The target is an EthD family reductase from Actinomycetota, or possibly one domain of it: MSKEPQTFAKWVVIWNLPPDTDVEAWEEWYWGHHVPLAIKMPGQVKYTVSKVEHVMYGAGYYRIAEQFFPDMDTLLASINSPEGKAVADDAGEFVVDLQLLASVETDVALDN

The starting design is a minibinder of 87 residues: SAIPRPVAVIKVKAKKLVKELDGEPVLRDATLEIALFDDGTAWAFYGGAPLGEVKPPIESEEDLEEALEELEREFKFLILSAERSEL

This is the structural model for those sequences.
């Protein structure tokens, strides 16, 4: 019994904090102000955020955000929407080393 | 369809109005860039965050000046200078 794997367009945002950032204050702003704006971005079917707890090797980042959309057109329209622009306007002074990736995600069935 | 690739970056020296304190504007240095893509589109980025597609397409210095004025109005920048680099 098999099905076609489900795929999504995924927006990946990875960043560091500016030098001398008060991390506790930043987290209060992030959860209290920024995430509520990001939730409003149209077309997303899933939204996860993570905090990097340990860098095992290579470039270090502070957090990863992932937003899932049915397709790339929906992803691009969301970023370019008034809501997406508000998210960018809110974040621009509070992040450094920002990486922006649009990818196709395929759910791979595991042997379980 | 292929994802467009950046071919040039316009680095914009700018300040941003981040708040008013006792009726006085507070301006801070802002990282503002415009990426030009191989499909003719352009996007603006604030601290790396995507402010969206710039319209109309930037094909001249006049187009760039119009785009910068619109960014100033929409996002409360004060633009000081701009410099283009090819990628």
């Amino acid at each position: 019994m098999s099905k076609e794997p489900q795929t999504f367009a995924k927006w990946v945002v990875i960043w560091n904090l500016p030098p001398d950032t008060d991390v506790e204050a930043w987290e209060e702003w992030y959860w209290g102000h920024h995430v509520p704006l990001a939730i409003k971005m149209p077309g997303q079917v899933k939204y996860t955020v993570s905090k990097v707890e340990h860098v095992m090797y290579g470039a270090g980042y502070y957090r990863i955000a992932e937003q899932f959309f049915p397709d790339m057109d929906t992803l691009l329209a969301s970023i370019n929407s008034p809501e997406g622009k508000a998210v960018a306007d809110d974040a621009g002074e509070f992040v450094v080393d920002l990486q922006l990736l649009a990818s196709v995600e395929t759910d791979v069935a595991l042997d379980n | 369809s292929a994802i467009p690739r950046p071919v040039a970056v316009i680095k914009v020296k700018a300040k941003k109005l981040v708040k008013e304190l006792d009726g006085e504007p507070v301006l801070r240095d802002a990282t503002l860039e415009i990426a030009l893509f191989d499909d003719g589109t352009a996007w603006a980025f604030y601290g790396g965050a995507p402010l969206g597609e710039v319209k109309p397409p930037i094909e001249s210095e006049e187009d760039l000046e119009e785009a910068l004025e619109e960014l100033e109005r929409e996002f409360k920048f004060l633009i000081l200078s701009a410099e283009r680099s090819e990628l």

The site lies mainly on the target's helices and neighbouring loops. It includes the charged Lys85, Asp89 and Glu93, the small Ala88 and Gly92, and nonpolar side chains such as Trp26, Trp29, Ile79, Phe94 and Leu100. The starting binder meets it mostly with its strands, and binder Lys16 and Arg28 form salt bridges with target Asp89 and Glu93, respectively.

All structures and effects on binding described here are computed, not measured. Each variant makes one or two swaps in the binder, starting from the best design so far, and is judged against that design.

## Variant 1: L51E

Binder Leu51, on the fifth strand, rests against target Ala88 and Asp89. With L51E, predicted binding deteriorates sharply versus the starting design.

The variant cannot be placed on the target with confidence. Glutamate removes a nonpolar contact and would bring a negative charge next to target Asp89, so both repulsion and lost packing probably contribute. The starting design is kept.

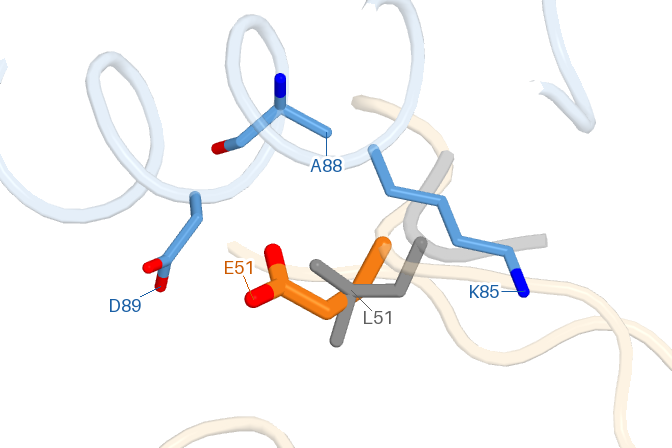
L51E laid onto the earlier design's pose, with the old side chain in gray, the new one in orange, and target Lys85, Ala88 and Asp89 in blue. Here and below, any dashes link polar atoms that lie close in one sampled model; the discussion ignores those that don't recur across predictions.

## Variant 2: P25E

Binder Pro25, on the second strand, makes no consistent contact with the target. Predicted binding after P25E is better than that of the starting design.

Glu25 makes no consistent contact either, but new packing appears elsewhere: binder Val18 meets target Glu93, and binder Leu21 meets target Ala25 and Trp26. Proline restricts the backbone and lacks an amide hydrogen, so replacing it may let the strand and nearby loop settle closer to the target. P25E is carried forward.

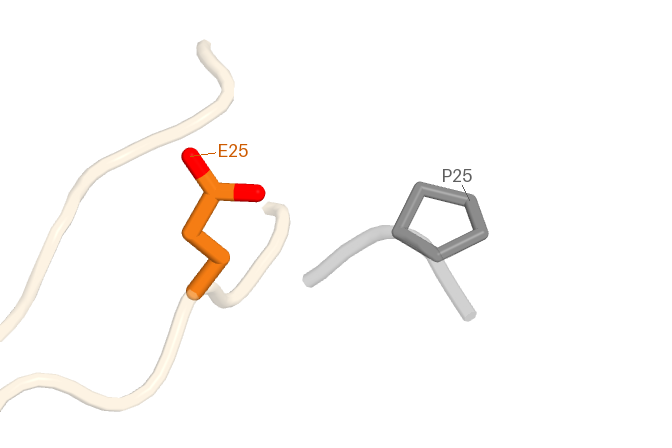
P25E, with the old binder laid onto the new pose and no target residue near enough to draw.

## Variant 3: Y46E

Binder Tyr46, on the fourth strand, lies across target Asp89, Gly92 and Glu93, and forms a hydrogen bond to Glu93. Against the target, Y46E is predicted to make for a much worse binder.

No reliable bound arrangement emerges. Having no side chain, target Gly92 leaves a flat surface that a ring can cover. Glutamate would cover it poorly while placing a negative charge between two target acids, which likely explains the loss. Tyr46 stays.

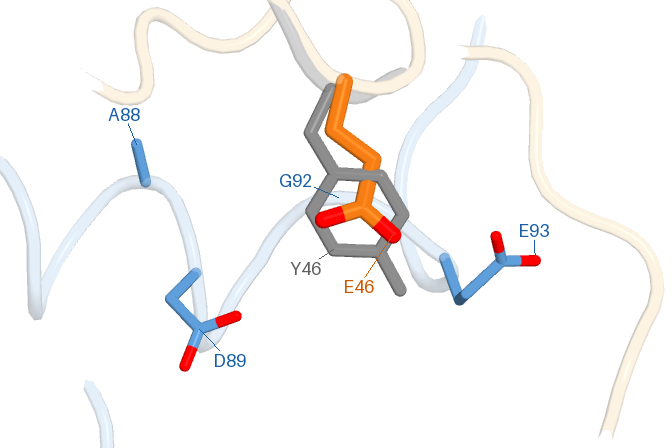
Y46E laid onto the earlier design's pose, beside target Ala88, Asp89, Gly92 and Glu93.

## Variant 4: L21F and A30H

Both swaps fall in binder loops. Leu21 nestles against target Ala25, Trp26, Trp29 and Phe94, while Ala30 only grazes target Glu93. Engineered into the best design so far, L21F and A30H greatly loosen predicted binding.

The binder's position becomes uncertain. Phenylalanine is hydrophobic, like leucine, but its larger, rigid ring may not fit among the target's aromatic side chains. Histidine could also disturb its own loop, so neither swap can be blamed alone. Both are dropped.

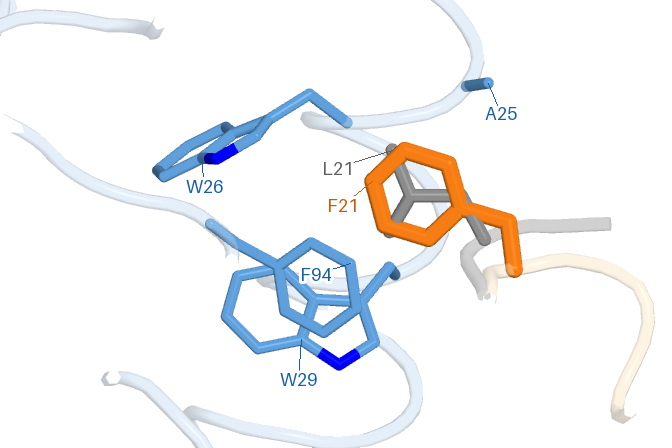
L21F with target Ala25, Trp26, Trp29 and Phe94.

## Variant 5: K16Y and L21K

Binder Lys16, on the first strand, pairs with target Asp89, and binder Leu21 covers the patch around target Trp26 and Trp29. With K16Y and L21K, modelled binding deteriorates steeply versus the best design so far.

The prediction settles on no trustworthy complex. Tyrosine cannot keep the salt bridge, and lysine brings a charge to a nonpolar patch, where shedding its water would be costly. Either could account for the result, and neither is kept.

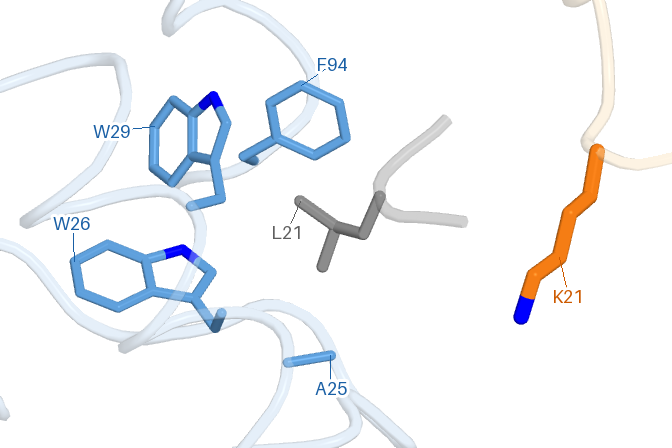
L21K laid onto the earlier design's pose, facing target Ala25, Trp26, Trp29 and Phe94.

## Variant 6: A30P and T31P

Binder Ala30 and Thr31 are loop neighbours, each just brushing target Glu93. After A30P and T31P, computed binding is better than that of the best design so far.

The prolines remain at the fringe: both skim target Glu93, and Pro31 also skims Gly92. Binder Arg28, however, now packs against target Glu93 in addition to forming its salt bridge. The prolines may stiffen the loop in a shape that presents this arginine well, though their separate contributions are unknown. Both are carried forward with P25E.

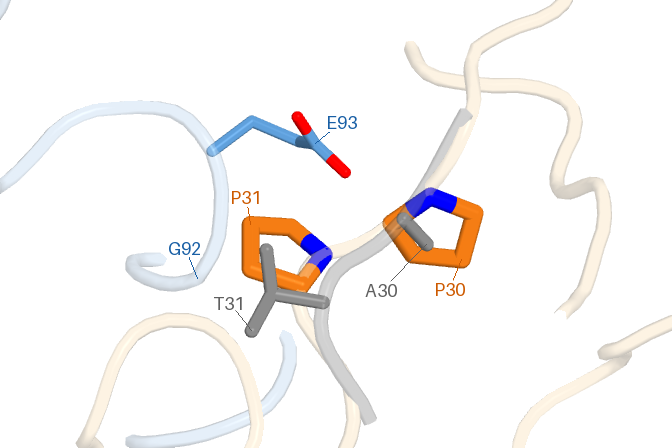
A30P and T31P beside target Gly92 and Glu93.

## Variant 7: Y46F and E74K

Binder Tyr46 covers target Asp89, Gly92 and Glu93 and hydrogen bonds to the last of these. Glu74, on the binder's helix, forms a salt bridge with target Lys85. Together, Y46F and E74K are expected to make for a far worse binder.

There is no dependable bound structure to inspect. Phenylalanine keeps the ring but lacks the hydroxyl for hydrogen bonding, while lysine sets a positive charge opposite target Lys85. Both are plausible costs, and this pair cannot show how much the hydroxyl matters. The swaps are discarded.

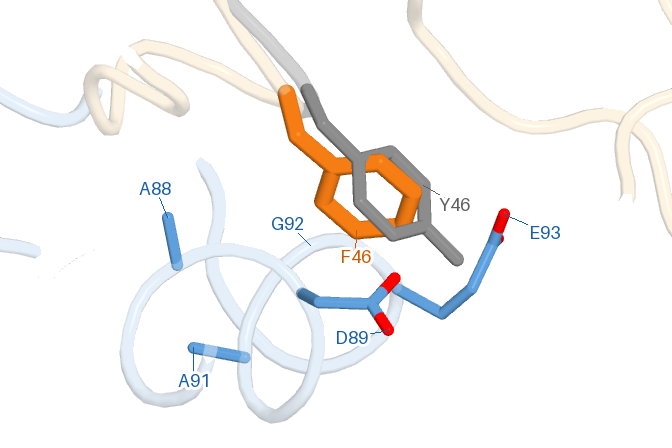
Y46F laid onto the earlier design's pose, with target Ala88, Asp89, Ala91, Gly92 and Glu93.

## Variant 8: A49I

Binder Ala49, on the fifth strand, sits against target Ala88. Introduced into the best design so far, A49I is predicted to loosen binding greatly.

Ile49 keeps that contact and also reaches target Ala91, Val95 and Leu98. Elsewhere, binder Trp43 gains target Leu76 and binder Pro50 gains target Trp11, but binder Leu51 loses target Asp89. The added contacts do not explain the decline. Possibly the bulkier side chain, branched close to the backbone, shifts the strand out of its preferred fit. Touching more residues need not mean fitting better, and Ala49 stays.

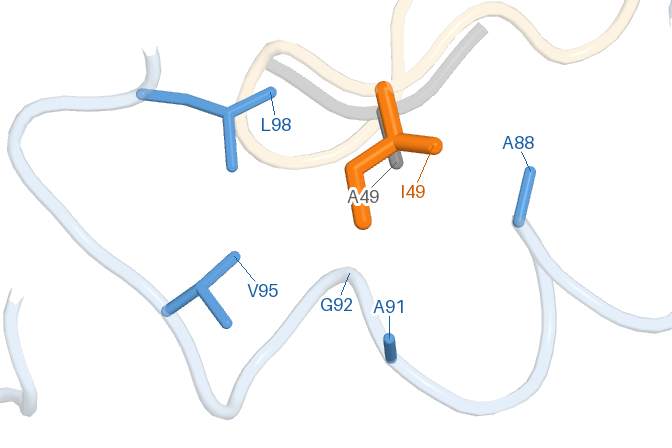
A49I among target Ala88, Ala91, Gly92, Val95 and Leu98.

## Variant 9: Y46N and A49I

Binder Tyr46 spans target Asp89, Gly92 and Glu93, next to where binder Ala49 meets target Ala88. With Y46N and A49I, predicted binding falls far below that of the best design so far.

A49I alone is already costly but still yields a defined complex, whereas this pair does not. The difference suggests a further penalty from asparagine, which can form hydrogen bonds but is too short to replace the tyrosine ring. Neither swap is retained.

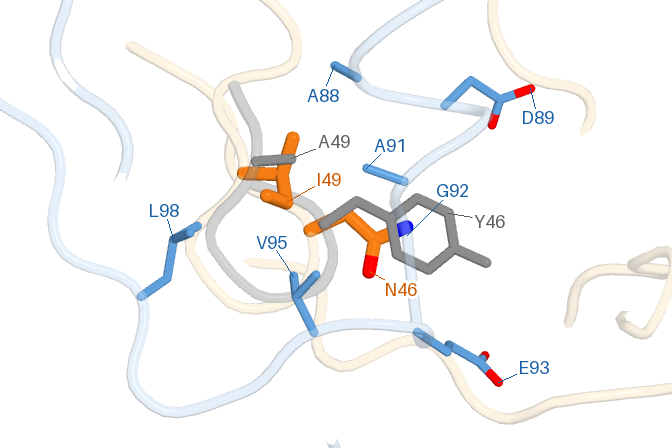
Y46N and A49I with target residues including Ala88, Asp89, Gly92, Glu93 and Val95.

## Variant 10: K76S

Binder Lys76 lies in a loop just after the helix and has no lasting contact with the target. Predicted binding after K76S is on par with that of the best design so far.

Ser76 likewise finds no steady partner, which suggests that the length and charge of lysine matter little here. With no clear gain, the swap is not adopted.

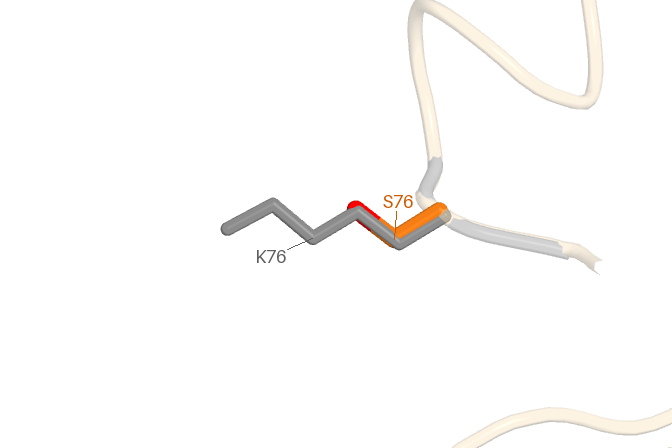
K76S, with no target residue close enough to be shown.

## Variant 11: F75L

Phe75, on the binder's helix, leans on target Lys85 and Asp89. In the prediction, F75L makes for a worse binder.

Leu75 still packs against target Asp89 but no longer against Lys85. Charged residues have hydrocarbon stems that offer packing surface, and the broad phenylalanine ring probably bridges these two better than leucine can. Phe75 is kept.

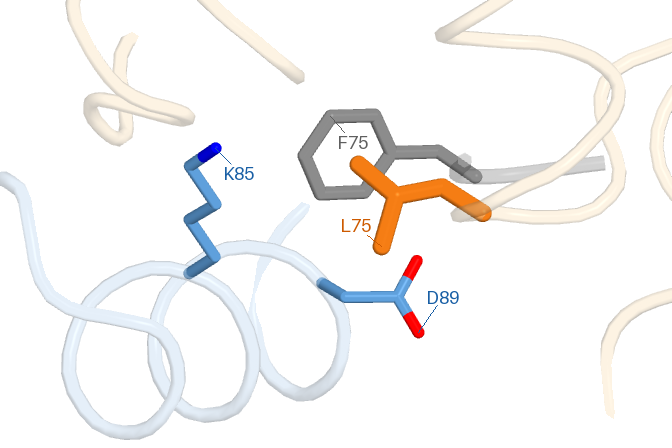
F75L beside target Lys85 and Asp89.

## Variant 12: D29Q and W43F

Binder Asp29, in a loop, lightly touches target Glu93, while binder Trp43, on the fourth strand, presses against target Ile79 and Asn80. Built into the best design so far, D29Q and W43F severely weaken modelled binding.

Gln29 keeps the glancing contact, but Phe43 has no stable hold on the target. Binder Phe45 also loses target Leu100, binder Leu51 loses target Asp89, and the backbone hydrogen bond between binder Glu53 and target Asn80 disappears. The smaller ring seems the likelier cause, although D29Q cannot be excluded. Both swaps are set aside.

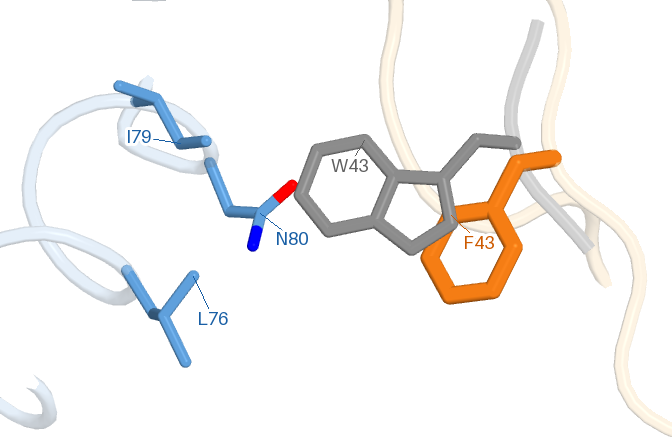
W43F with target Leu76, Ile79 and Asn80.

## Variant 13: Y46A and G47S

Binder Tyr46 rests on target Asp89, Gly92 and Glu93, and Gly47, in the binder loop that follows, makes faint contact with target Gly92, Val95 and Leu98. With Y46A and G47S, computed binding deteriorates drastically versus the best design so far.

The variant finds no convincing position on the target. Alanine gives up both the ring and its hydrogen bond, and serine may crowd the loop or disfavor a backbone shape that glycine allows. The two effects cannot be separated, and neither swap goes forward.

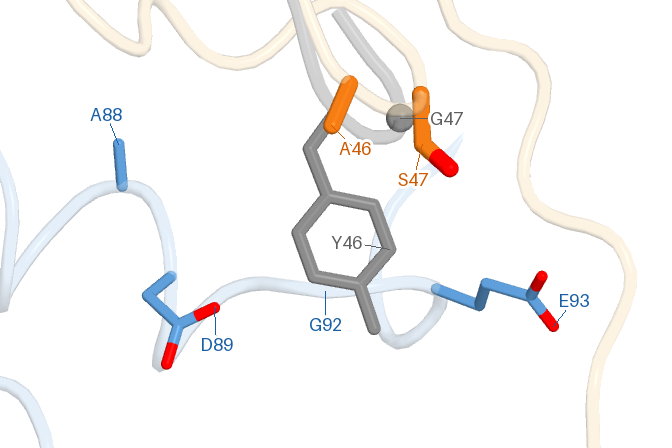
Y46A and G47S with target Ala88, Asp89, Gly92 and Glu93.

## Variant 14: A49M and F75Q

Binder Ala49 contacts target Ala88, and binder Phe75 bridges target Lys85 and Asp89. After A49M and F75Q, expected binding is worse than that of the best design so far.

Met49 extends from target Ala88 to Ala91, Val95 and Leu98, and binder Trp43 picks up target Leu76. Gln75 only grazes the two residues that phenylalanine covers, and the salt bridge from binder Glu74 to target Lys85 is lost. The decline is smaller than with A49I alone, perhaps because flexible methionine is easier to accommodate. Since F75Q could explain the loss, methionine's own effect remains unknown. Both swaps are dropped.

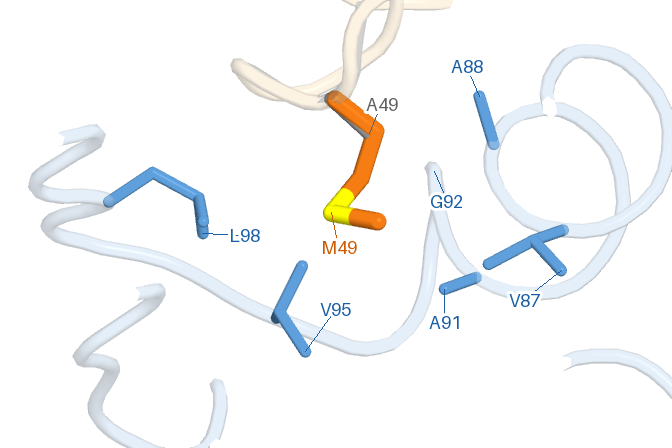
A49M among target Val87, Ala88, Ala91, Gly92, Val95 and Leu98.

## Variant 15: W43T

Binder Trp43 lays its large ring system against target Ile79 and Asn80. On its own, W43T is predicted to make for a much poorer binder.

Thr43 has no persistent contact with the target. Threonine generally suits a strand, so insufficient reach is the likely problem. Phenylalanine also loses contact here in variant 12, suggesting that the position needs the full size of tryptophan. Trp43 stays.

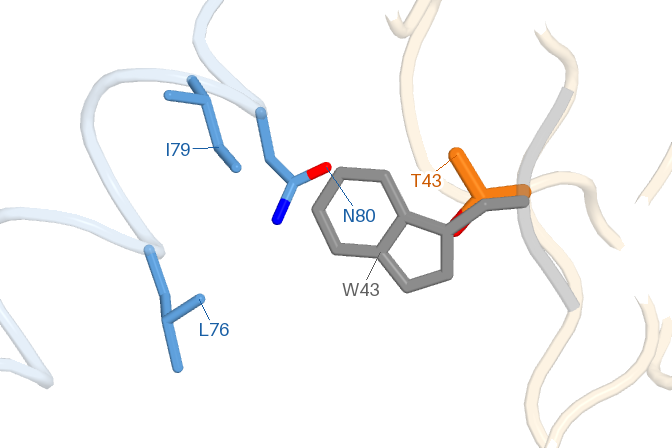
W43T opposite target Leu76, Ile79 and Asn80.

## Variant 16: E74K

Glu74, on the binder's helix, pairs its negative charge with target Lys85. Engineered alone into the best design so far, E74K greatly loosens predicted binding.

The complex can no longer be modelled confidently, probably because an attraction has become a repulsion. This swap is enough to produce a loss like that of variant 7, so the effect of Y46F there remains open. Glu74 is kept.

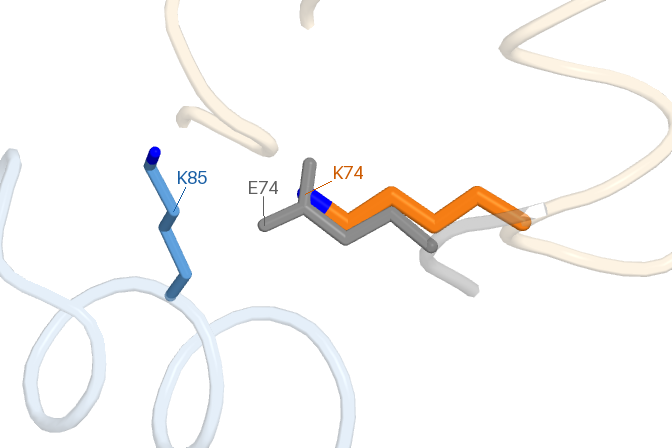
E74K next to target Lys85.

## Variant 17: E20K and L51A

Binder Glu20, on the first strand, just reaches target Phe94, while binder Leu51 covers target Ala88 and Asp89. With E20K and L51A, predicted binding deteriorates sharply versus the best design so far.

Lys20 remains marginal, whereas Ala51 gives up leucine's packing and only brushes target Lys85. Binder Tyr46 loses its hydrogen bond to target Glu93. New packing of binder Trp43, Pro50 and Glu74 against target Leu76, Trp11 and Lys85, respectively, does not compensate. Together with L51E, this points to a need for nonpolar bulk at position 51, though the charge reversal at position 20 may contribute. Neither swap is kept.

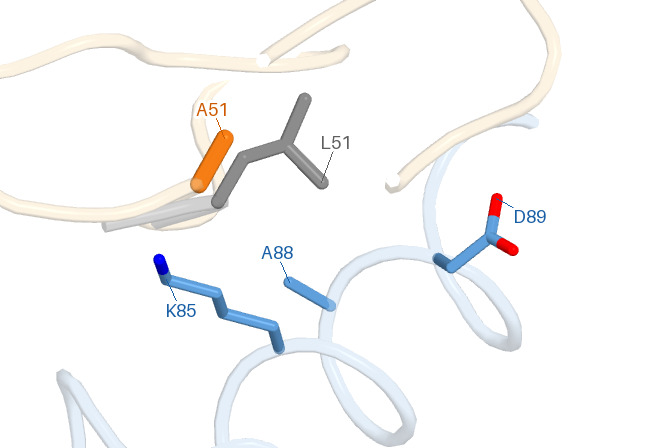
L51A beside target Lys85, Ala88 and Asp89.

## What the target wants

The best design overall carries P25E, A30P and T31P: SAIPRPVAVIKVKAKKLVKELDGEEVLRDPPLEIALFDDGTAWAFYGGAPLGEVKPPIESEEDLEEALEELEREFKFLILSAERSEL

Its predicted binding is far better than that of the starting design, and its interface is modelled with confidence.

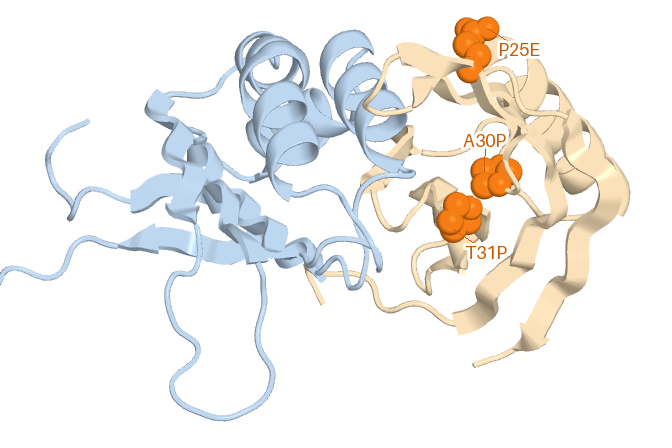
The whole final complex, with the target in pale blue, the binder in pale orange, and the side chains changed by P25E, A30P and T31P as orange spheres.

The predictions favor a binder that covers the target's helical surface with broad rings and well-sized nonpolar groups. The rings are binder Trp43 on target Ile79 and Asn80, binder Tyr46 over target Gly92 with a hydrogen bond to Glu93, and binder Phe75 across target Lys85 and Asp89. Around target Ala88, the preferred binder residues are a small Ala49 and a larger Leu51. Binder Leu21 appears to suit the target's aromatic patch, though it is only tested in paired swaps. Binder Phe45 and Pro50, both untested, cover target Leu100.

Complementary charges surround this packing: binder Glu74 faces target Lys85, and binder Lys16 and Arg28 face target Asp89 and Glu93. The predictions disfavor an acid at binder position 46 or 51, a positive charge at 74, smaller side chains at 43 or 75, and isoleucine at 49. They favor keeping the main contacts intact and adjusting the residues that support them, as with Glu25 and the Pro30 and Pro31 pair, which hardly meet the target themselves but may help their neighbours fit.